# Substitutions in an antibody Fv against a DUF551 domain-containing protein

The target is a DUF551 domain-containing protein, and the sequence used here may represent just one domain of it.

Target sequence: MNKFLANASAEVLELLDEVADEMVSLFSLSEAEAVARINAQWPEQKFLEDSDIVLHEDAYYWALFIYYDGEVPDWAPSADRSSWVPAPKPEAGTEYWTLG

The binder is an antibody Fv, with chains VH and VL. Numbering runs sequentially along each chain.

Starting design: VH: QVQLVQSGAEVKKPGASVKVSCKASGYTFLDYAIEWVRQAPRQGLEWMGEILIKYRAKRLNQKFKDRVTMTRDTSTSTVYMELSSLRSEDTAVYYCARFSYSIIFDYWGQGTLVTVSS VL: DIVMTQTPLSLSVTPGQPASISCRSSQSLVRRNRPTGLYWYLHKPGQPPQLLIYEVSNRASGVPDRFSGSGSGTDFTLKISRVEAEDVGVYYCMQAGYYPYTFGGGTKVEIK

Computed backbone of the complex, before any changes:
Amino acid sequence: MNKFLANASAEVLELLDEVADEMVSLFSLSEAEAVARINAQWPEQKFLEDSDIVLHEDAYYWALFIYYDGEVPDWAPSADRSSWVPAPKPEAGTEYWTLG
Amino acid sequence: QVQLVQSGAEVKKPGASVKVSCKASGYTFLDYAIEWVRQAPRQGLEWMGEILIKYRAKRLNQKFKDRVTMTRDTSTSTVYMELSSLRSEDTAVYYCARFSYSIIFDYWGQGTLVTVSS
Amino acid sequence: DIVMTQTPLSLSVTPGQPASISCRSSQSLVRRNRPTGLYWYLHKPGQPPQLLIYEVSNRASGVPDRFSGSGSGTDFTLKISRVEAEDVGVYYCMQAGYYPYTFGGGTKVEIK
Repeated sequence: MNKFLANASAEVLELLDEVADEMVSLFSLSEAEAVARINAQWPEQKFLEDSDIVLHEDAYYWALFIYYDGEVPDWAPSADRSSWVPAPKPEAGTEYWTLG
Repeated sequence: QVQLVQSGAEVKKPGASVKVSCKASGYTFLDYAIEWVRQAPRQGLEWMGEILIKYRAKRLNQKFKDRVTMTRDTSTSTVYMELSSLRSEDTAVYYCARFSYSIIFDYWGQGTLVTVSS
Repeated sequence: DIVMTQTPLSLSVTPGQPASISCRSSQSLVRRNRPTGLYWYLHKPGQPPQLLIYEVSNRASGVPDRFSGSGSGTDFTLKISRVEAEDVGVYYCMQAGYYPYTFGGGTKVEIK
């Protein structure tokens, strides 16, 4: 079973791994939950080109984007995030939980 | 040929909002980002933010403190920038511009003059 | 925010003479494993800005070879080997390696 549901080039798969690592570090998630959140964001996305615009942003950007459901008012590492609302954790037992 | 066509000039009072449109043609809309840049009278250019169209992913200049909203409509190939709580210092020409992966602002809209009367 | 400082503020040039515009950033624009995000634009009267140079030294499509860019770190230069009448306008450098993207203050180029 593939770790990520998205159909992606090797370069984008590496980015998605870095996003998962960043989410674990930033938000104290398990790797399984970080991966599930990525899969919930892009369950059927195709990232087949090495020039896809997704590569414009780094793993830090996408970690915040996914965790906060695209509602990121301040991208600074020093931002006060205490009032921001995280996306809900993907429901247990869905296909998004590829690592368990 | 790539074109970005913006909505017409607007006159607003302080505290109001303005929504500027940018209609894209001549390229695959989803594959690019749209950037917003403004120029106040006798001032330089100022980046306001961007939207990656395919992903609806946005990054906004913090200077605007949540006053800026960017949306897109893929059925009309149009991006919208809305600036709220307008102040007289928001009087400027507002430009949209296209971004490809390595080439930033390669094509620009004609500009939209927004005048905020004090 | 990274401050981009351009010099000179204005330049009056005899046609056919060279021109040189300096752009200095308040921080190094070098990024690991990524091209330096330094760009040059020309804003001609009555037109939107147009891209001249991307990623320090690459000419945009349709830009004459009399325009060249160079530099690294914090110091960047746009050169026009032989200024022509159509080159009149305000030149801006911009960095896009770090958010927010920031522009230089501009250099107005006029013909003597």

The site spans helices and loops of the target. A helical stretch presents I53, V54, L55 and H56, flanked by the acidic D52, E57 and D58. The site is also rich in aromatic residues: Y61, W62 and F65 are helical, while W42, F47 and W75 lie in loops.

Every structure and binding outcome described here is a computational prediction, not a measurement. Each mutant is built from the running best, initially the starting design, and compared with it.

## VL Y to G at position 99

In CDR-L3, VL Y99 hydrogen-bonds to target H56 and E57 and rests against E57. Changing it to G reduces predicted binding, so the starting design stays. Glycine makes no lasting contact, and the missing side-chain interactions probably account for the loss.

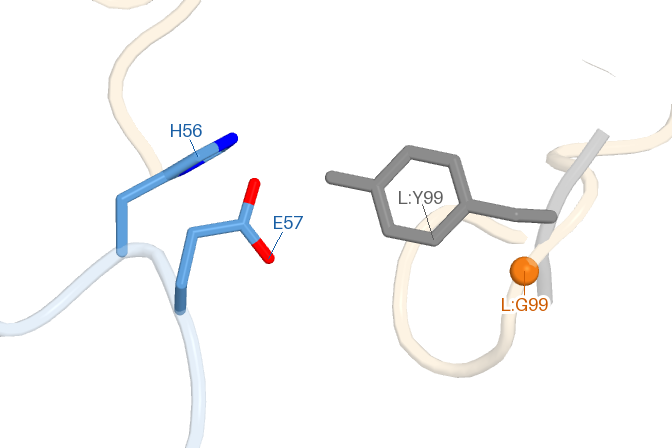
VL Y to G at position 99 near target H56 and E57, with the old side chain in gray, the new residue in orange and the target in blue. Here and below, any dashes link polar atoms that lie close in one sampled model; the description keeps to bonds found in a majority of the models.

## VH R to Y at position 59

VH R59, in CDR-H2, forms a salt bridge with target E57 and lies against Y61 and W75. With Y here, predicted binding is reduced, and arginine is retained. Tyrosine keeps the aromatic contacts but loses the salt bridge, and VL Y99 loses its hydrogen bond to target H56. A positive charge seems useful beside this acidic stretch.

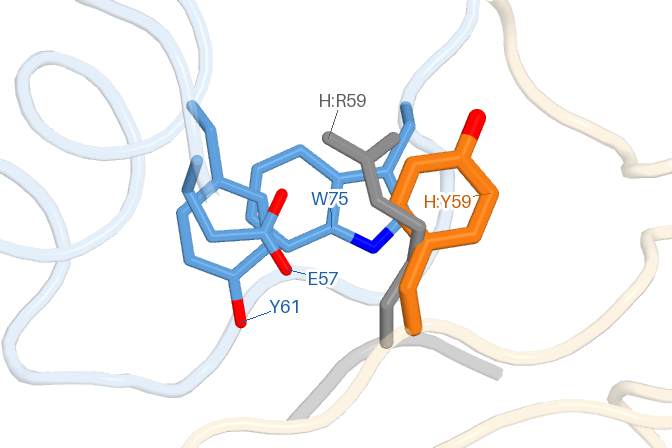
VH R to Y at position 59, with target E57, Y61 and W75.

## VH D to P at position 31

VH D31, in CDR-H1, only grazes target I53. Substituting P improves predicted binding, and this mutant becomes the running best. Proline's contact is just as faint, so contacts do not explain the gain. It may stiffen the loop, or help by removing a negative charge near an acidic target.

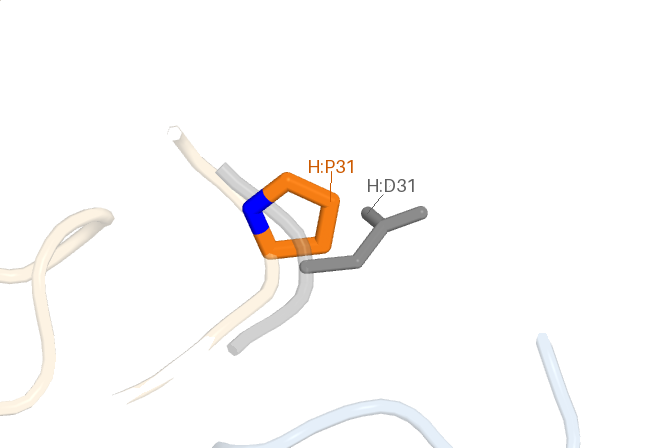
VH D to P at position 31, with no target residue close enough to show.

## VH Y to I at position 55

In CDR-H2, VH Y55 nestles among target W42, F47, I53, V54 and W62 and hydrogen-bonds to D52. Replacing it with I greatly reduces predicted binding, and the mutant is dropped. Its placement on the target is too uncertain to assign contacts. A shorter, branched side chain probably cannot replace a flat ring in this aromatic pocket.

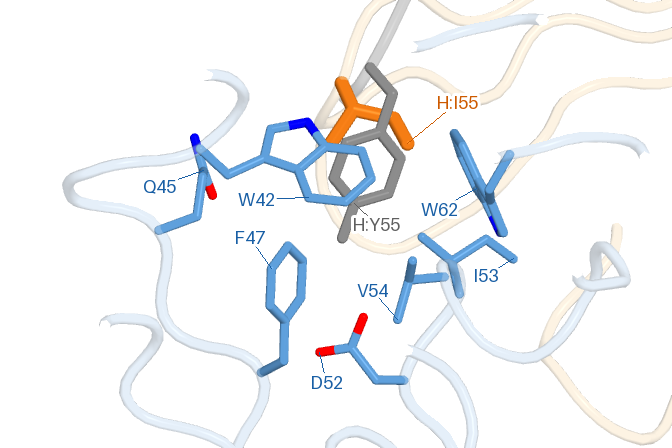
VH Y to I at position 55, with target residues including W42, F47, D52 and W62.

## VH Y to F at position 55 and VL Y to W at position 101

This mutant removes the hydroxyl from VH Y55, the pocket residue bonded to target D52. It also puts W in place of VL Y101, which hydrogen-bonds to target H56 from CDR-L3. Predicted binding is improved, and both substitutions carry forward.

VH F55 keeps the hydrophobic contacts without the hydrogen bond, and VL W101 lies against target H56. VH K54 gains contact with target I53, while VL Y99 stops packing against target E57. The hydroxyl appears dispensable, but neither substitution can be credited alone.

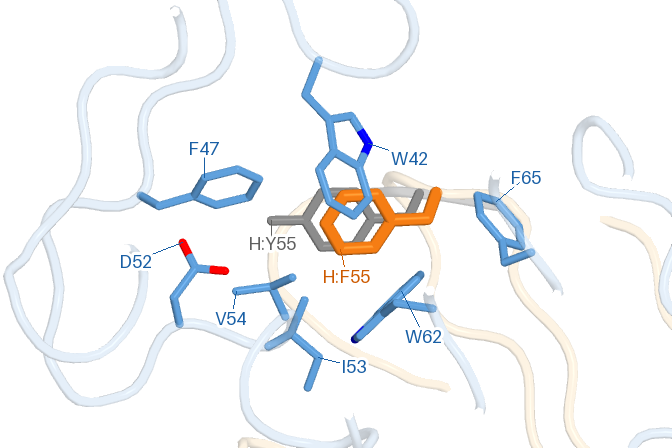
VH Y to F at position 55, with target residues including W42, F47, D52 and W62.

## VH F to A at position 99

VH F99, in CDR-H3, sits against target I53 and H56. Trimming it to A leaves predicted binding essentially unchanged, and the running best keeps F. Alanine scarcely reaches either residue. Target H56 also loses packing from VH Y101 and its hydrogen bond with VL Y99, which regains packing against target E57. The phenyl ring apparently brings little net benefit.

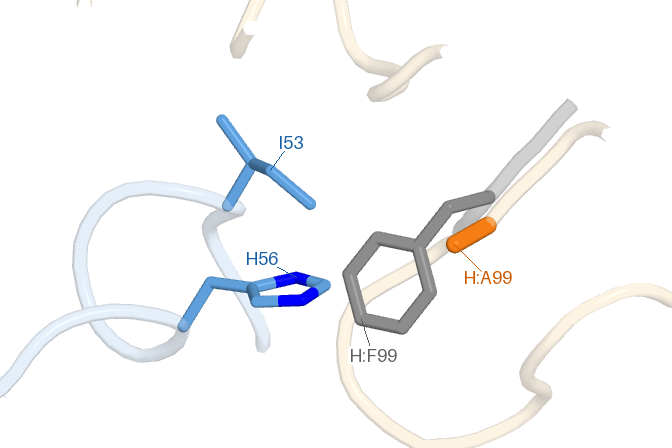
VH F to A at position 99, with target I53 and H56.

## VH L to N at position 52 and F to A at position 99

Here the same alanine substitution is paired with N in place of VH L52, a CDR-H2 residue touching target I53, H56 and W62. Predicted binding is sharply reduced, and neither is kept.

Asparagine retains only the I53 contact, and alanine again makes little contact. Target H56 loses the same interactions with VH Y101 and VL Y99, though it gains a backbone hydrogen bond from VH S100. Since alanine alone is tolerated, the likely cause is a polar amide replacing leucine on a hydrophobic surface, perhaps compounded by the missing ring.

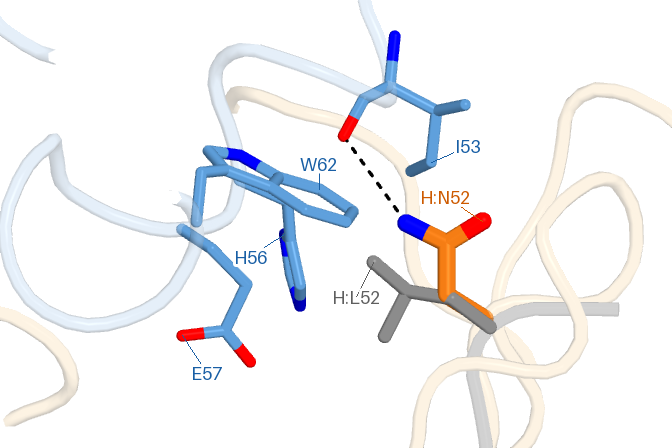
VH L to N at position 52, with target I53, H56, E57 and W62.

## VH K to L at position 54

VH K54, in CDR-H2, makes a salt bridge with target D52 and touches I53. When it becomes L, predicted binding is about the same, so lysine stays. Leucine merely brushes target Q45. Meanwhile, VH R59 gains a salt bridge with target D58 and VL Y99 packs against target E57. Either these compensate, or the original bridge contributes little.

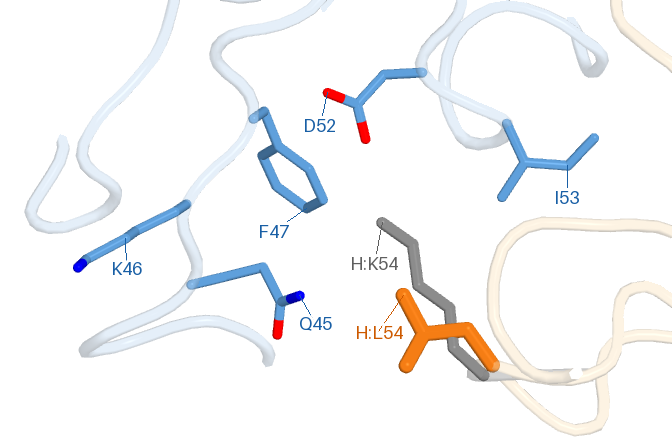
VH K to L at position 54, with target Q45, K46, F47, D52 and I53.

## VL Y to R at position 99

In the running best, VL Y99 hydrogen-bonds to target H56 and E57 and leans on W75. Exchanging it for R leaves predicted binding effectively unchanged, and tyrosine remains.

Arginine hydrogen-bonds to H56, including its backbone, forms a salt bridge with E57 and still reaches W75. VH R59 adds packing with target E57 and a salt bridge with D58. Arginine's flat, hydrogen-bonding end seems to do tyrosine's job, though the extra contacts bring no clear gain.

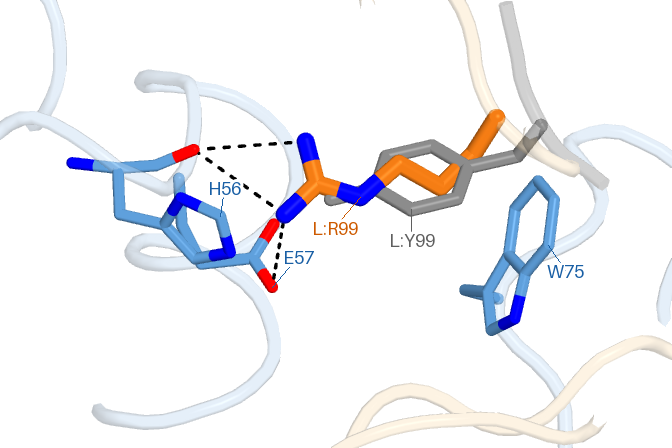
VL Y to R at position 99, with target H56, E57 and W75.

## VL Y to E at position 99

The same tyrosine, beside target H56, E57 and W75, now becomes E. Predicted binding is greatly reduced, and the substitution is discarded. Glutamate keeps only the W75 contact. Target W75 also loses packing from VH R59 and a backbone hydrogen bond with VH L60, although VH K54 gains contact with target F47. Repulsion from target E57 probably adds to the cost of the lost hydrogen bonds.

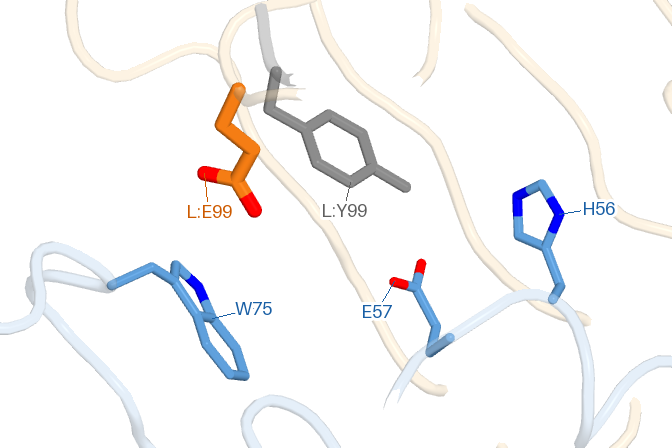
VL Y to E at position 99, with target H56, E57 and W75.

## VH P to F at position 31 and VL Y to K at position 99

F replaces VH P31, which skims target I53, and K replaces VL Y99 at target H56, E57 and W75. Together they reduce predicted binding, so the running best stands.

Phenylalanine hardly engages I53. Lysine hydrogen-bonds to H56, pairs with the charge of E57 and touches W75, while VH R59 gains a salt bridge with target D58. These contacts do not explain the decline. Losing proline may matter, but the effects cannot be separated.

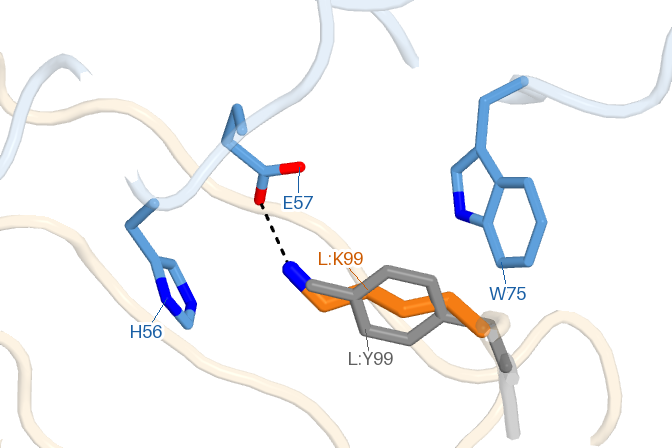
VL Y to K at position 99, with target H56, E57 and W75.

## VH F to A at position 55

VH F55 occupies the pocket formed by target W42, F47, I53, V54 and W62. With A in its place, predicted binding is greatly reduced, and phenylalanine stays. As with isoleucine, no reliable bound arrangement emerges. A methyl group presumably leaves the pocket largely empty.

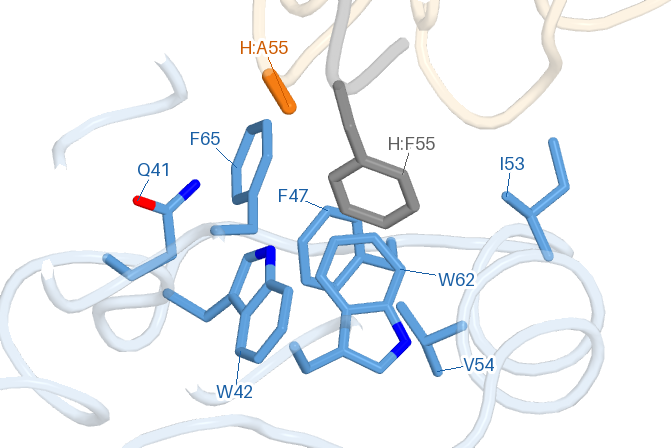
VH F to A at position 55, with target residues including W42, F47, V54 and W62.

## VL Y to Q at position 99

This substitution puts Q where VL Y99 meets target H56, E57 and W75. Predicted binding is reduced, and tyrosine is kept. Glutamine only just reaches E57, and VH L60 loses its backbone hydrogen bond to target W75. Polarity alone appears insufficient if the side chain does not settle against its partners.

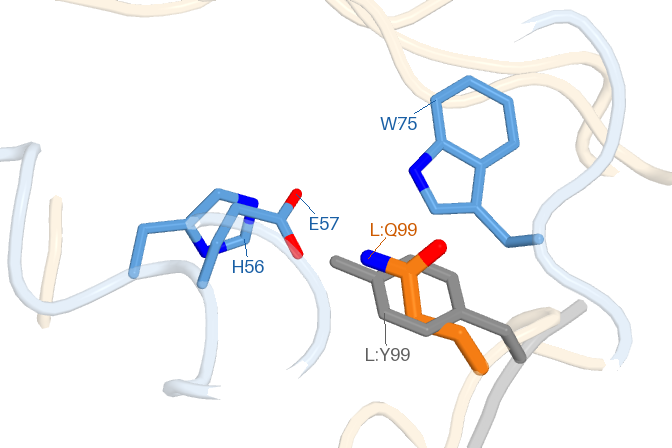
VL Y to Q at position 99, with target H56, E57 and W75.

## VH F to T at position 99

VH F99, still against target I53 and H56, is changed to T. Predicted binding improves, making this the running best. Threonine touches those residues only lightly, while framework residue VH Q62 gains a hydrogen bond to target W75 and VL Y99 packs against target E57.

Alanine has similarly faint contacts without the benefit, so small size alone is no explanation. Threonine's branched, polar side chain may support the loop in a more favorable shape.

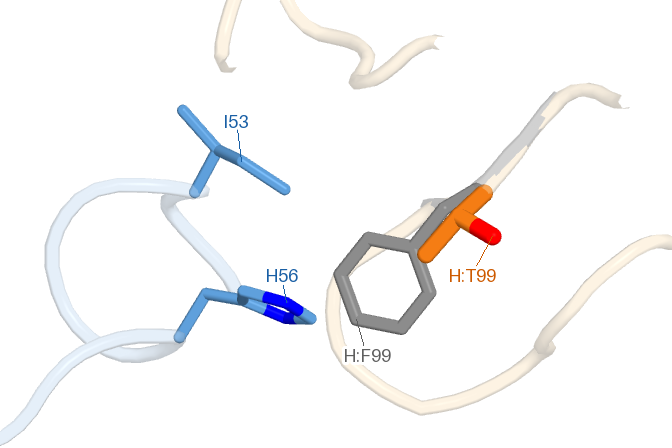
VH F to T at position 99, with target I53 and H56.

## VH R to N at position 56

VH R56, in CDR-H2, makes glancing contact with target F65. Predicted binding is roughly unchanged with N, which is not carried forward. Asparagine is equally peripheral, and VH Q62 loses its hydrogen bond to target W75. Neither side chain seems to contribute much at this edge.

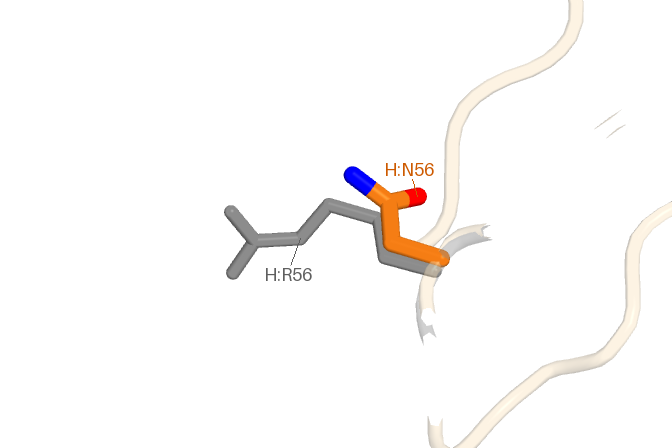
VH R to N at position 56, with no target residue close enough to show.

## VH Y to L at position 101

In CDR-H3, VH Y101 lies along target S51, L55 and H56. Substituting L leaves predicted binding about level, and tyrosine stays. Leucine covers the same residues, and VH E50 gains packing against target H56. This patch appears to accept aliphatic bulk as readily as a ring.

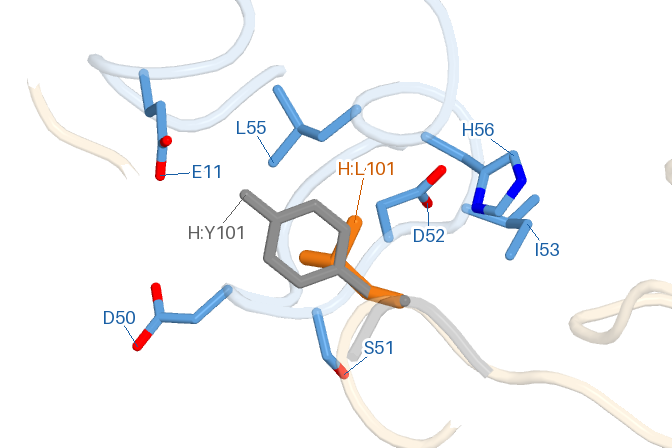
VH Y to L at position 101, with target residues including S51, L55 and H56.

## VL W to T at position 101

VL W101, which rests on target H56, becomes T. Predicted binding is essentially unchanged, and the running best keeps tryptophan. Threonine has no persistent target contact, VH Y101 loses its packing against target H56, and VH R59 gains a salt bridge with target D58. The large ring seems dispensable in this background.

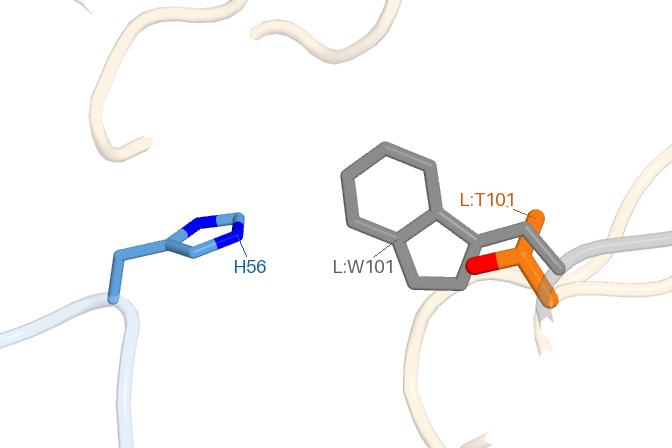
VL W to T at position 101, with target H56.

## The overall best design

The best design carries D to P at position 31, Y to F at position 55 and F to T at position 99 in VH, plus Y to W at position 101 in VL. Its predicted binding is greatly improved over the start, and its interface is modelled with confidence.

Final design: VH: QVQLVQSGAEVKKPGASVKVSCKASGYTFLPYAIEWVRQAPRQGLEWMGEILIKFRAKRLNQKFKDRVTMTRDTSTSTVYMELSSLRSEDTAVYYCARTSYSIIFDYWGQGTLVTVSS VL: DIVMTQTPLSLSVTPGQPASISCRSSQSLVRRNRPTGLYWYLHKPGQPPQLLIYEVSNRASGVPDRFSGSGSGTDFTLKISRVEAEDVGVYYCMQAGYYPWTFGGGTKVEIK

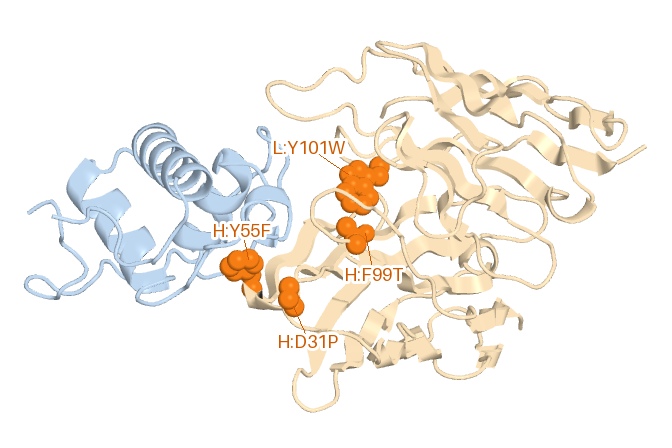
The final complex, with the target in pale blue, the binder in pale orange and side chains that differ from the start as orange spheres.

## What this target wants from a binder

The predictions favor an interface built around CDR-H2. VH position 55 needs an aromatic ring for the pocket around target W42, F47 and W62. Hydrophobic leucine appears to suit VH position 52, and arginine at VH position 59 pairs with target E57 while contacting Y61 and W75. Framework residues VH L60, Q62 and K65 extend the modelled interface to target D74 and W75, though their importance is untested.

At VL position 99, the predictions favor tyrosine or arginine, which engage target H56, E57 and W75 together. They also favor proline at VH position 31 and threonine at VH position 99, despite little direct contact. VH positions 54, 56 and 101 and VL position 101 tolerate the alternatives tried.

For predicted binding, the choices to avoid are a small or branched aliphatic residue at VH position 55, loss of the positive charge at VH position 59, and probably a polar residue at VH position 52. At VL position 99, avoid glycine, glutamine and especially a negative charge facing target E57.